The target is a chemoreceptor zinc-binding protein from Sphaerotilaceae.

Target sequence: MSMIHGLASIAARLYLLDPLESQSVHSRRRNDTRCADGMDFGTAMRAHGALTRRLESALAGQDDPRLDIDLIRRCDTGRLGRWLHGDGYMLYGVLPAYRRLIVSHRNLHLAAADVLELLRAGQPREARALMQNGLYARYAEQVCAQLSQFFLDRGGRISVSSFGCLDDLDAAHPAVHAAQRPGDRLMA

Starting minibinder sequence: MKLSFSEIEEALQKLFDQVQNKSLSSKKKKKIIESYKKIYDNNDLTPSQREIFKNLLDELEER

The predicted pose of the binder on its target:
């Protein structure tokens, strides 16, 4: 299955084929209510998960040596990163929670680059440790919680039970309830 | 006095956990910041480690 190392490219093409679906997201809002002006919660979470899947494939022996670590270190090239630094930033960049999400997402990509550097330096055990219980794992969980909270806040603050799932979020994603406290530093 | 990569990663993980800790007293926070700044200043950090370290220390100082 030589197609696995192209998974991120396939996902990117699916998102490009989805611009019309994304442009019809106003009608999709009746079917998927977690939109923030060109980014919905499901798409954001899939894009976030794609980075982890790519790193896990590399650790499983499917590392594409043409994958540039410096490109992974850049946090503005994937679907989520492009939105965070583009349209999302123009709309929400003044919000402290959005700025914290940008910093956490940046740190996630910095940790991802270290995973690949360790793997390619012949240190796969250390690379796996970052993924399983180190800084990569911590930032992956934090970004997930911050995305969930951001889209919850965007859906209105009338009742978190209007997600129909505050208790479900508590049961399914304890990290969302861990009250992530990233700093609200401006990006320098 | 230089820490290995793994020791620096462990320090970063502990600092991350401290930043999440809502019950840090101001005295403990000051000691933690002072201690971790020494690690930041006195070790050969990777570019990624250096930026993550700085972001975490900035975050802790804001609290």
């Amino acid at each position: 299955m030589s197609m696995i190392h192209g998974l991120a490219s396939i996902a990117a093409r699916l998102y490009l084929l989805d611009p019309l679906e994304s442009q019809s997201v106003h009608s999709r809002r009746r079917n998927d209510t977690r939109c923030a002006d060109g980014m919905d919660f499901g798409t954001a979470m899939r894009a976030h998960g794609a980075l982890t899947r790519r790193l896990e494939s590399a650790l499983a022996g499917q590392d594409d040596p043409r994958l540039d670590i410096d490109l992974i270190r850049r946090c503005d090239t994937g679907r989520l990163g492009r939105w965070l630094h583009g349209d999302g930033y123009m709309l929400y960049g003044v919000l402290p929670a959005y700025r914290r999400l940008i910093v956490s997402h940046r740190n996630l990509h910095l940790a991802a680059a270290d995973v690949l550097e360790l793997l390619r330096a012949g240190q796969p055990r250390e690379a796996r440790a970052l993924m399983q219980n180190g800084l990569y794992a911590r930032y992956a969980e934090q970004v997930c919680a911050q995305l969930s909270q951001f889209f919850l806040d965007r859906g209105g603050r009338i009742s978190v039970s209007s997600f129909g799932c505050l208790d479900d979020l508590d049961a399914a994603h304890p990290a969302v309830h861990a009250a992530q406290r990233p700093g609200d530093r401006l990006m320098a | 006095m230089k820490l290995s990569f793994s020791e620096i990663e462990e320090a970063l993980q502990k600092l991350f956990d401290q930043v999440q800790n809502k019950s840090l007293s101001s005295k403990k926070k000051k000691k933690i910041i002072e201690s971790y700044k020494k690690i930041y200043d006195n070790n050969d950090l990777t570019p990624s480690q250096r930026e993550i370290f700085k972001n975490l220390l900035d975050e802790l100082e804001e609290r």

Nothing here was tested at the bench: all structures and effects on binding are a model's predictions.

The first variant is V19W+S48Y. The binder's Val19, on helix 1, has no lasting contact with the target, while its Ser48, on helix 3, rests against target Leu110 and hydrogen-bonds to that residue's backbone. Predicted affinity is far lower than for the starting design. The model cannot place the binder reliably; tyrosine may be too large for the serine's spot, though either replacement could be responsible.

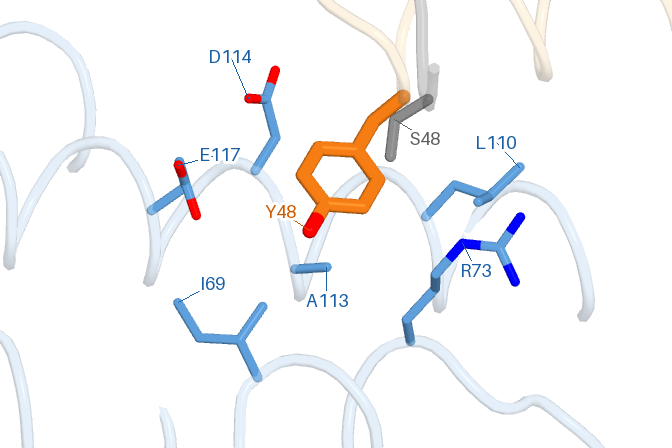
S48Y is shown near target Arg73, Leu110 and Asp114, with the old side chain gray, the new one orange and target residues blue. Each close-up shows one of several predicted models, with close polar atoms joined by dashes; the text goes by what most predictions agree on, which may be fewer bonds.

F16L changes a helix 1 phenylalanine that lies against target Arg138, Tyr139 and Gln142. Predicted affinity is much higher, and this variant becomes the running best. Leu16 still touches Arg138 and Tyr139. Elsewhere, binder Phe5 gains contact with target Asp114 and Leu130, and binder Glu9 with Leu135, while binder Gln13 and Ile52 lose Arg138 and Tyr139, respectively. The smaller side chain may let helix 1 settle more favorably along its length.

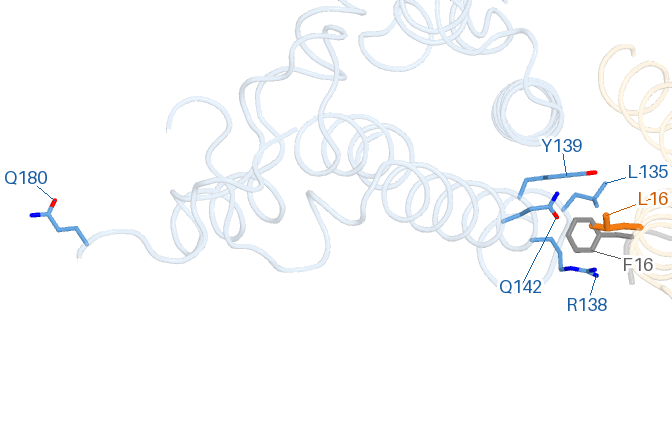
F16L is shown beside target Arg138, Tyr139 and Gln142.

I52V+N55D alters helix 3, where Ile52 touches target Asn107, Leu110 and Leu135, and binder Asn55 hydrogen-bonds to Asn107. The pair gives far lower predicted affinity, with no dependable structure of the complex. Reduced hydrophobic contact or the loss of an amide hydrogen-bond donor could each contribute.

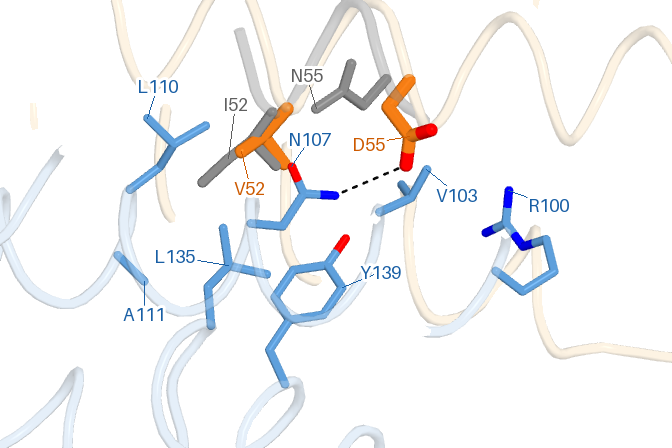
I52V+N55D is shown with target Val103, Asn107, Leu110 and Leu135.

S48T+I52L changes that same isoleucine along with Ser48, which in the running best hydrogen-bonds to target Arg73 as well as the Leu110 backbone. Predicted affinity comes out much lower. Thr48 keeps the Arg73 bond and touches target Asp114 but loses the backbone bond, and Leu52 no longer reaches target Leu135. Helix 1 also loses contacts, suggesting that altered branching shifts the whole binder.

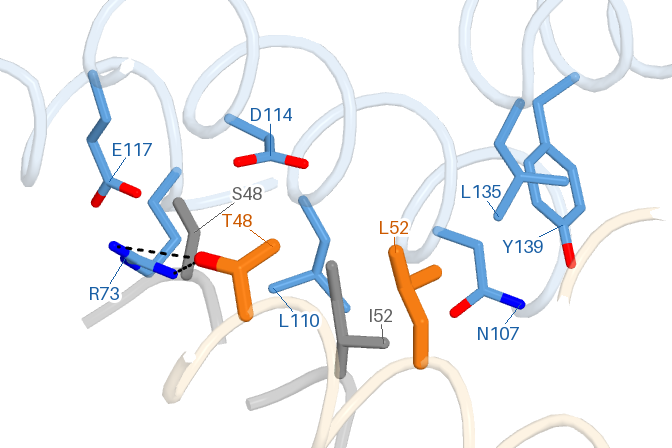
S48T+I52L appears among target Arg73, Asn107, Leu110 and Leu135.

Q13R replaces a helix 1 glutamine that hydrogen-bonds to the backbone of target Asn133 and lies against Gly134 and Leu135. Here predicted affinity is lower. Arginine preserves the packing but not the hydrogen bond, and binder Phe5 loses touch with target Asp114; these losses may explain the cost.

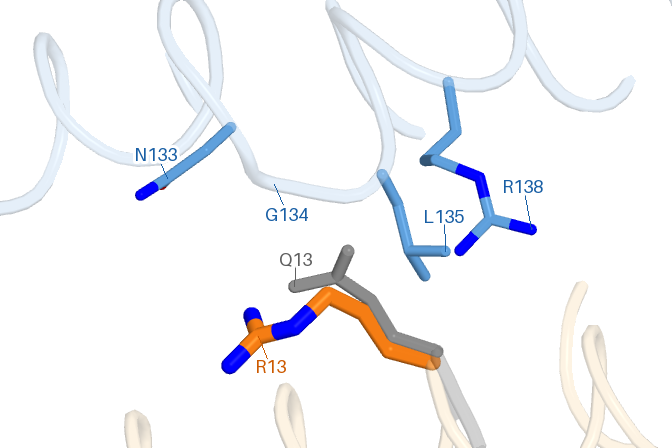
Q13R is shown beside target Asn133, Gly134 and Leu135.

S48T, now alone, adds a methyl group to the serine that bonds to target Arg73 and Leu110. The result is far lower predicted affinity, and the binder's position becomes uncertain. Threonine retains a hydroxyl, so the likely problem is crowding from its branch at the beta carbon, next to the backbone.

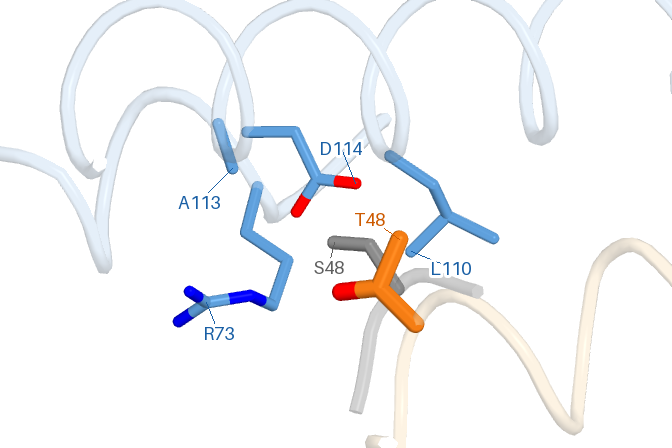
S48T is shown with target Arg73, Leu110, Ala113 and Asp114.

E59L replaces a helix 3 glutamate that only grazes target Val103. Predicted affinity is much lower than for the running best. Leu59 does settle against Val103, so the contacts do not explain the result.

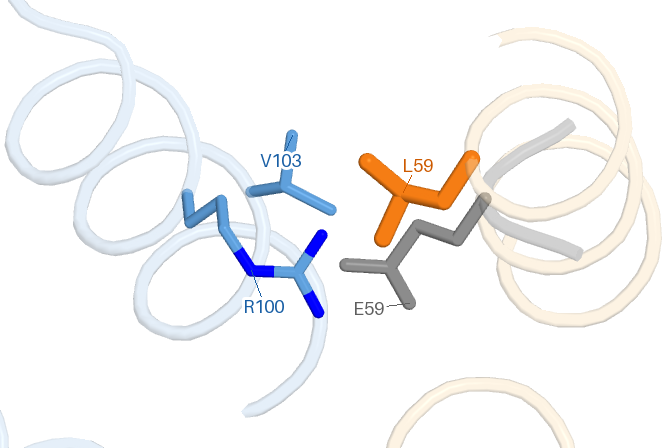
E59L appears near target Arg100 and Val103.

S48V removes the hydroxyl from the serine bonded to target Arg73 and the Leu110 backbone. This variant has far lower predicted affinity and no trustworthy placement. Valine branches like threonine and its side chain cannot hydrogen-bond, so both shape and chemistry probably count against it.

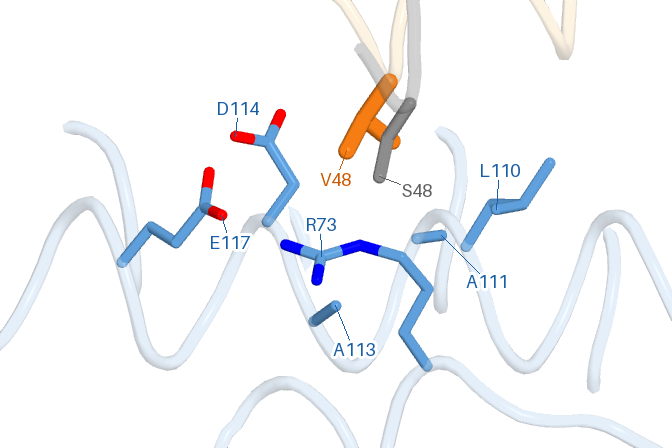
S48V is shown among target Arg73, Leu110, Ala113 and Asp114.

F5I+I52D changes two hydrophobic binder residues: Phe5 on helix 1, against target Asp114, Leu118 and Leu130, and Ile52, against target Asn107, Leu110 and Leu135. Predicted affinity is far lower, and the model finds no convincing arrangement. Burying a carboxylate between leucines is a plausible cause, although losing the aromatic ring may also matter.

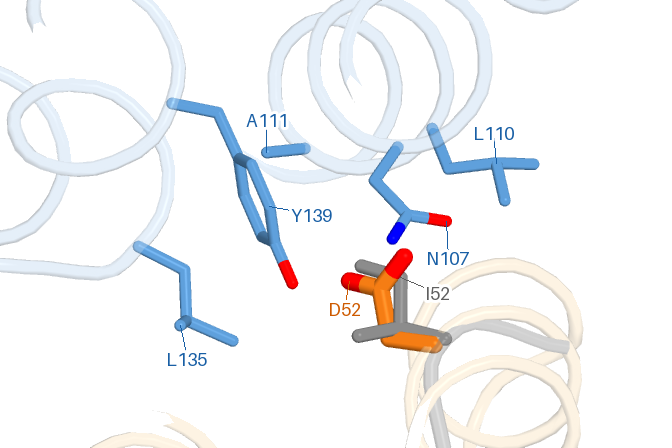
I52D is shown near target Asn107, Leu110 and Leu135, with the variant laid onto the earlier design's pose.

F5Y+E9D adds a hydroxyl to that same ring and shortens Glu9, a turn along helix 1, which touches target Leu130 and Leu135 and sits near the like-charged Asp114. Predicted affinity is higher, and both replacements join F16L in the running best. Tyr5 keeps the ring's contacts and hydrogen-bonds to Asp114, as binder Ser48 now does too. Asp9 lies against target Gly134 and Leu135 and bonds to the Leu135 backbone. New hydrogen bonds and reduced charge repulsion could both help, but neither replacement is tested alone.

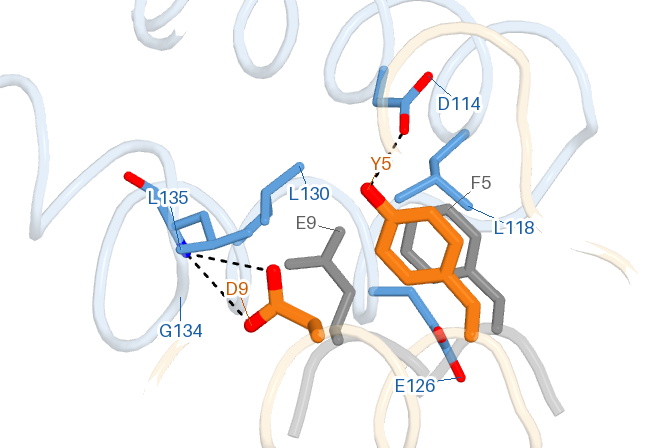
F5Y+E9D is shown with target Asp114, Leu118, Leu130, Gly134 and Leu135.

S48N+E59L replaces the serine, now bonded to target Asp114 and the Leu110 backbone, and the glutamate at the edge of target Val103. Predicted affinity is essentially unchanged, so the running best stays. Asn48 gives up the backbone bond but hydrogen-bonds to target Arg73 and Asp114, Leu59 meets Val103, and binder Glu51 gains a salt bridge to Arg73. These polar contacts may offset the earlier cost of E59L, or that cost may not apply in this design.

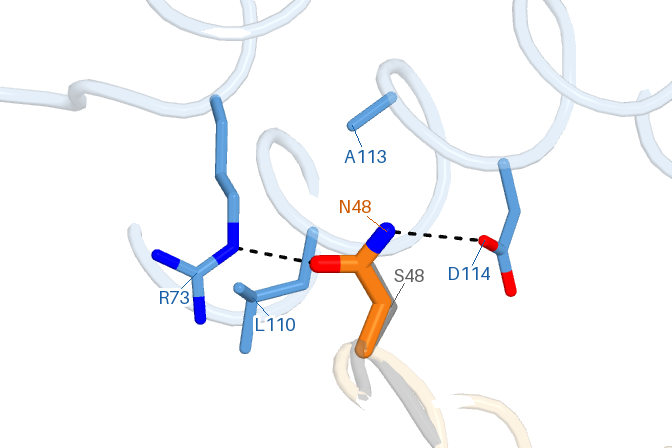
S48N is shown near target Arg73, Leu110 and Asp114, with the old binder laid onto the new pose.

Y5F+S48N changes two binder residues that both hydrogen-bond to target Asp114. Predicted affinity stays about level, and neither replacement is kept. Phe5 retains its packing without the bond, while Asn48 touches target Leu110 and bonds to Asp114. The tyrosine hydroxyl may therefore be dispensable, unless asparagine compensates for its loss.

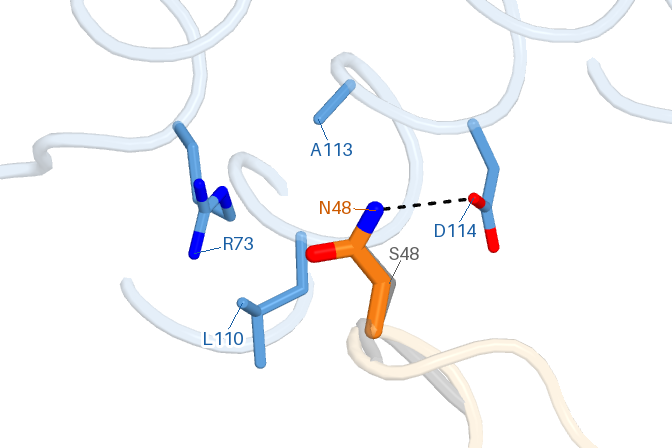
S48N appears with target Arg73, Leu110, Ala113 and Asp114.

N55L replaces the helix 3 asparagine that touches target Val103 and hydrogen-bonds to Asn107. Much lower predicted affinity follows, with no reliable binding position. Leucine is similar in size but nonpolar; together with the earlier variant containing N55D, this suggests that the site favors a neutral amide.

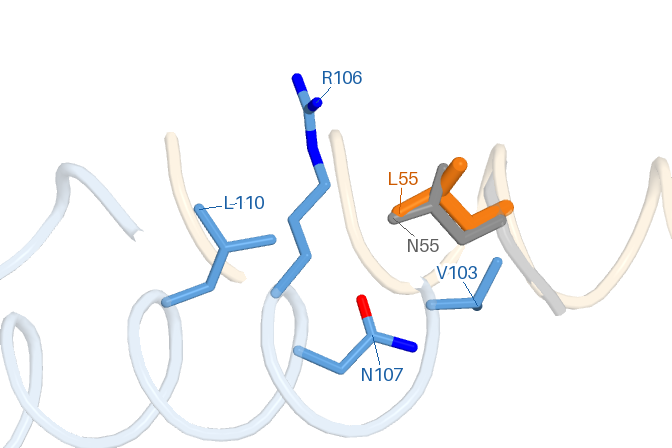
N55L is shown beside target Val103, Arg106 and Asn107.

E51R reverses the charge of a helix 3 glutamate that forms a salt bridge with target Arg106 and leans on Leu110. Predicted affinity is lower. Arg51 still touches Leu110, so the likely cost is trading the salt bridge for a positive charge near Arg106.

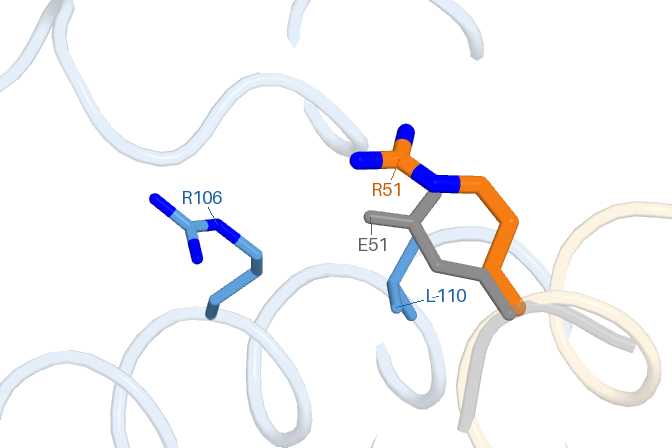
E51R is shown with target Arg106 and Leu110.

Q13R returns on the current running best, where the glutamine bonds to the backbone of target Asn133 and touches Gly134, Leu135 and Arg138. Predicted affinity hardly moves, and glutamine stays. Arginine again keeps the packing and loses the bond, but this time no contact is lost elsewhere. Its cost seems to depend on the surrounding design.

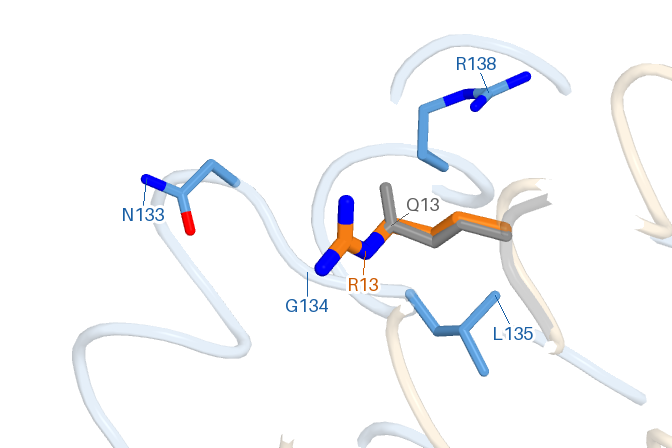
Q13R appears among target Asn133, Gly134, Leu135 and Arg138.

The best design overall is F5Y+E9D+F16L, with a confidently modelled interface and far higher predicted affinity than the start.

Final sequence: MKLSYSEIDEALQKLLDQVQNKSLSSKKKKKIIESYKKIYDNNDLTPSQREIFKNLLDELEER

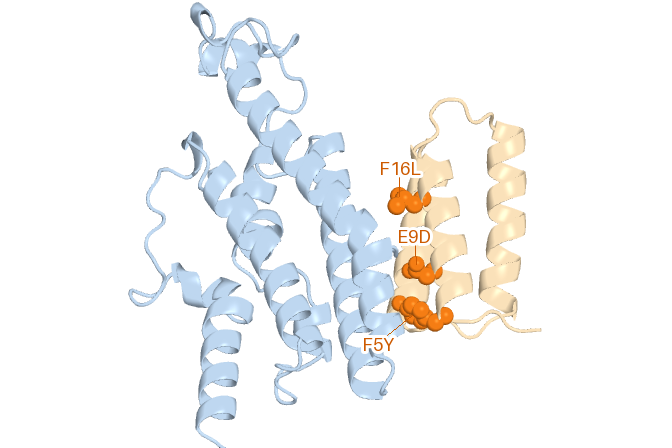
The final complex is shown with the target pale blue, the binder pale orange and the side chains of F5Y+E9D+F16L as orange spheres.

On binder helix 1, the predictions favor an aromatic ring at position 5 against target Leu118 and Leu130, together with aspartate at 9 to meet the Leu135 backbone. They prefer leucine to phenylalanine at 16, beside target Arg138 and Tyr139. Binder Leu12 against Leu135 and the salt bridge from binder Asp17 to Arg138 add to this face, though neither is varied.

On helix 3, they favor serine at 48 near target Leu110 and Asp114, with asparagine tolerated in the combinations tried. They also favor glutamate at 51 for target Arg106, isoleucine at 52 between Leu110 and Leu135 (changed only in pairs), and asparagine at 55 for Asn107. They argue against beta-branched and perhaps bulky residues at 48, positive charge at 51, leucine at 55 and probably a buried charge at 52, and they show no benefit from leucine at 59 or arginine at 13.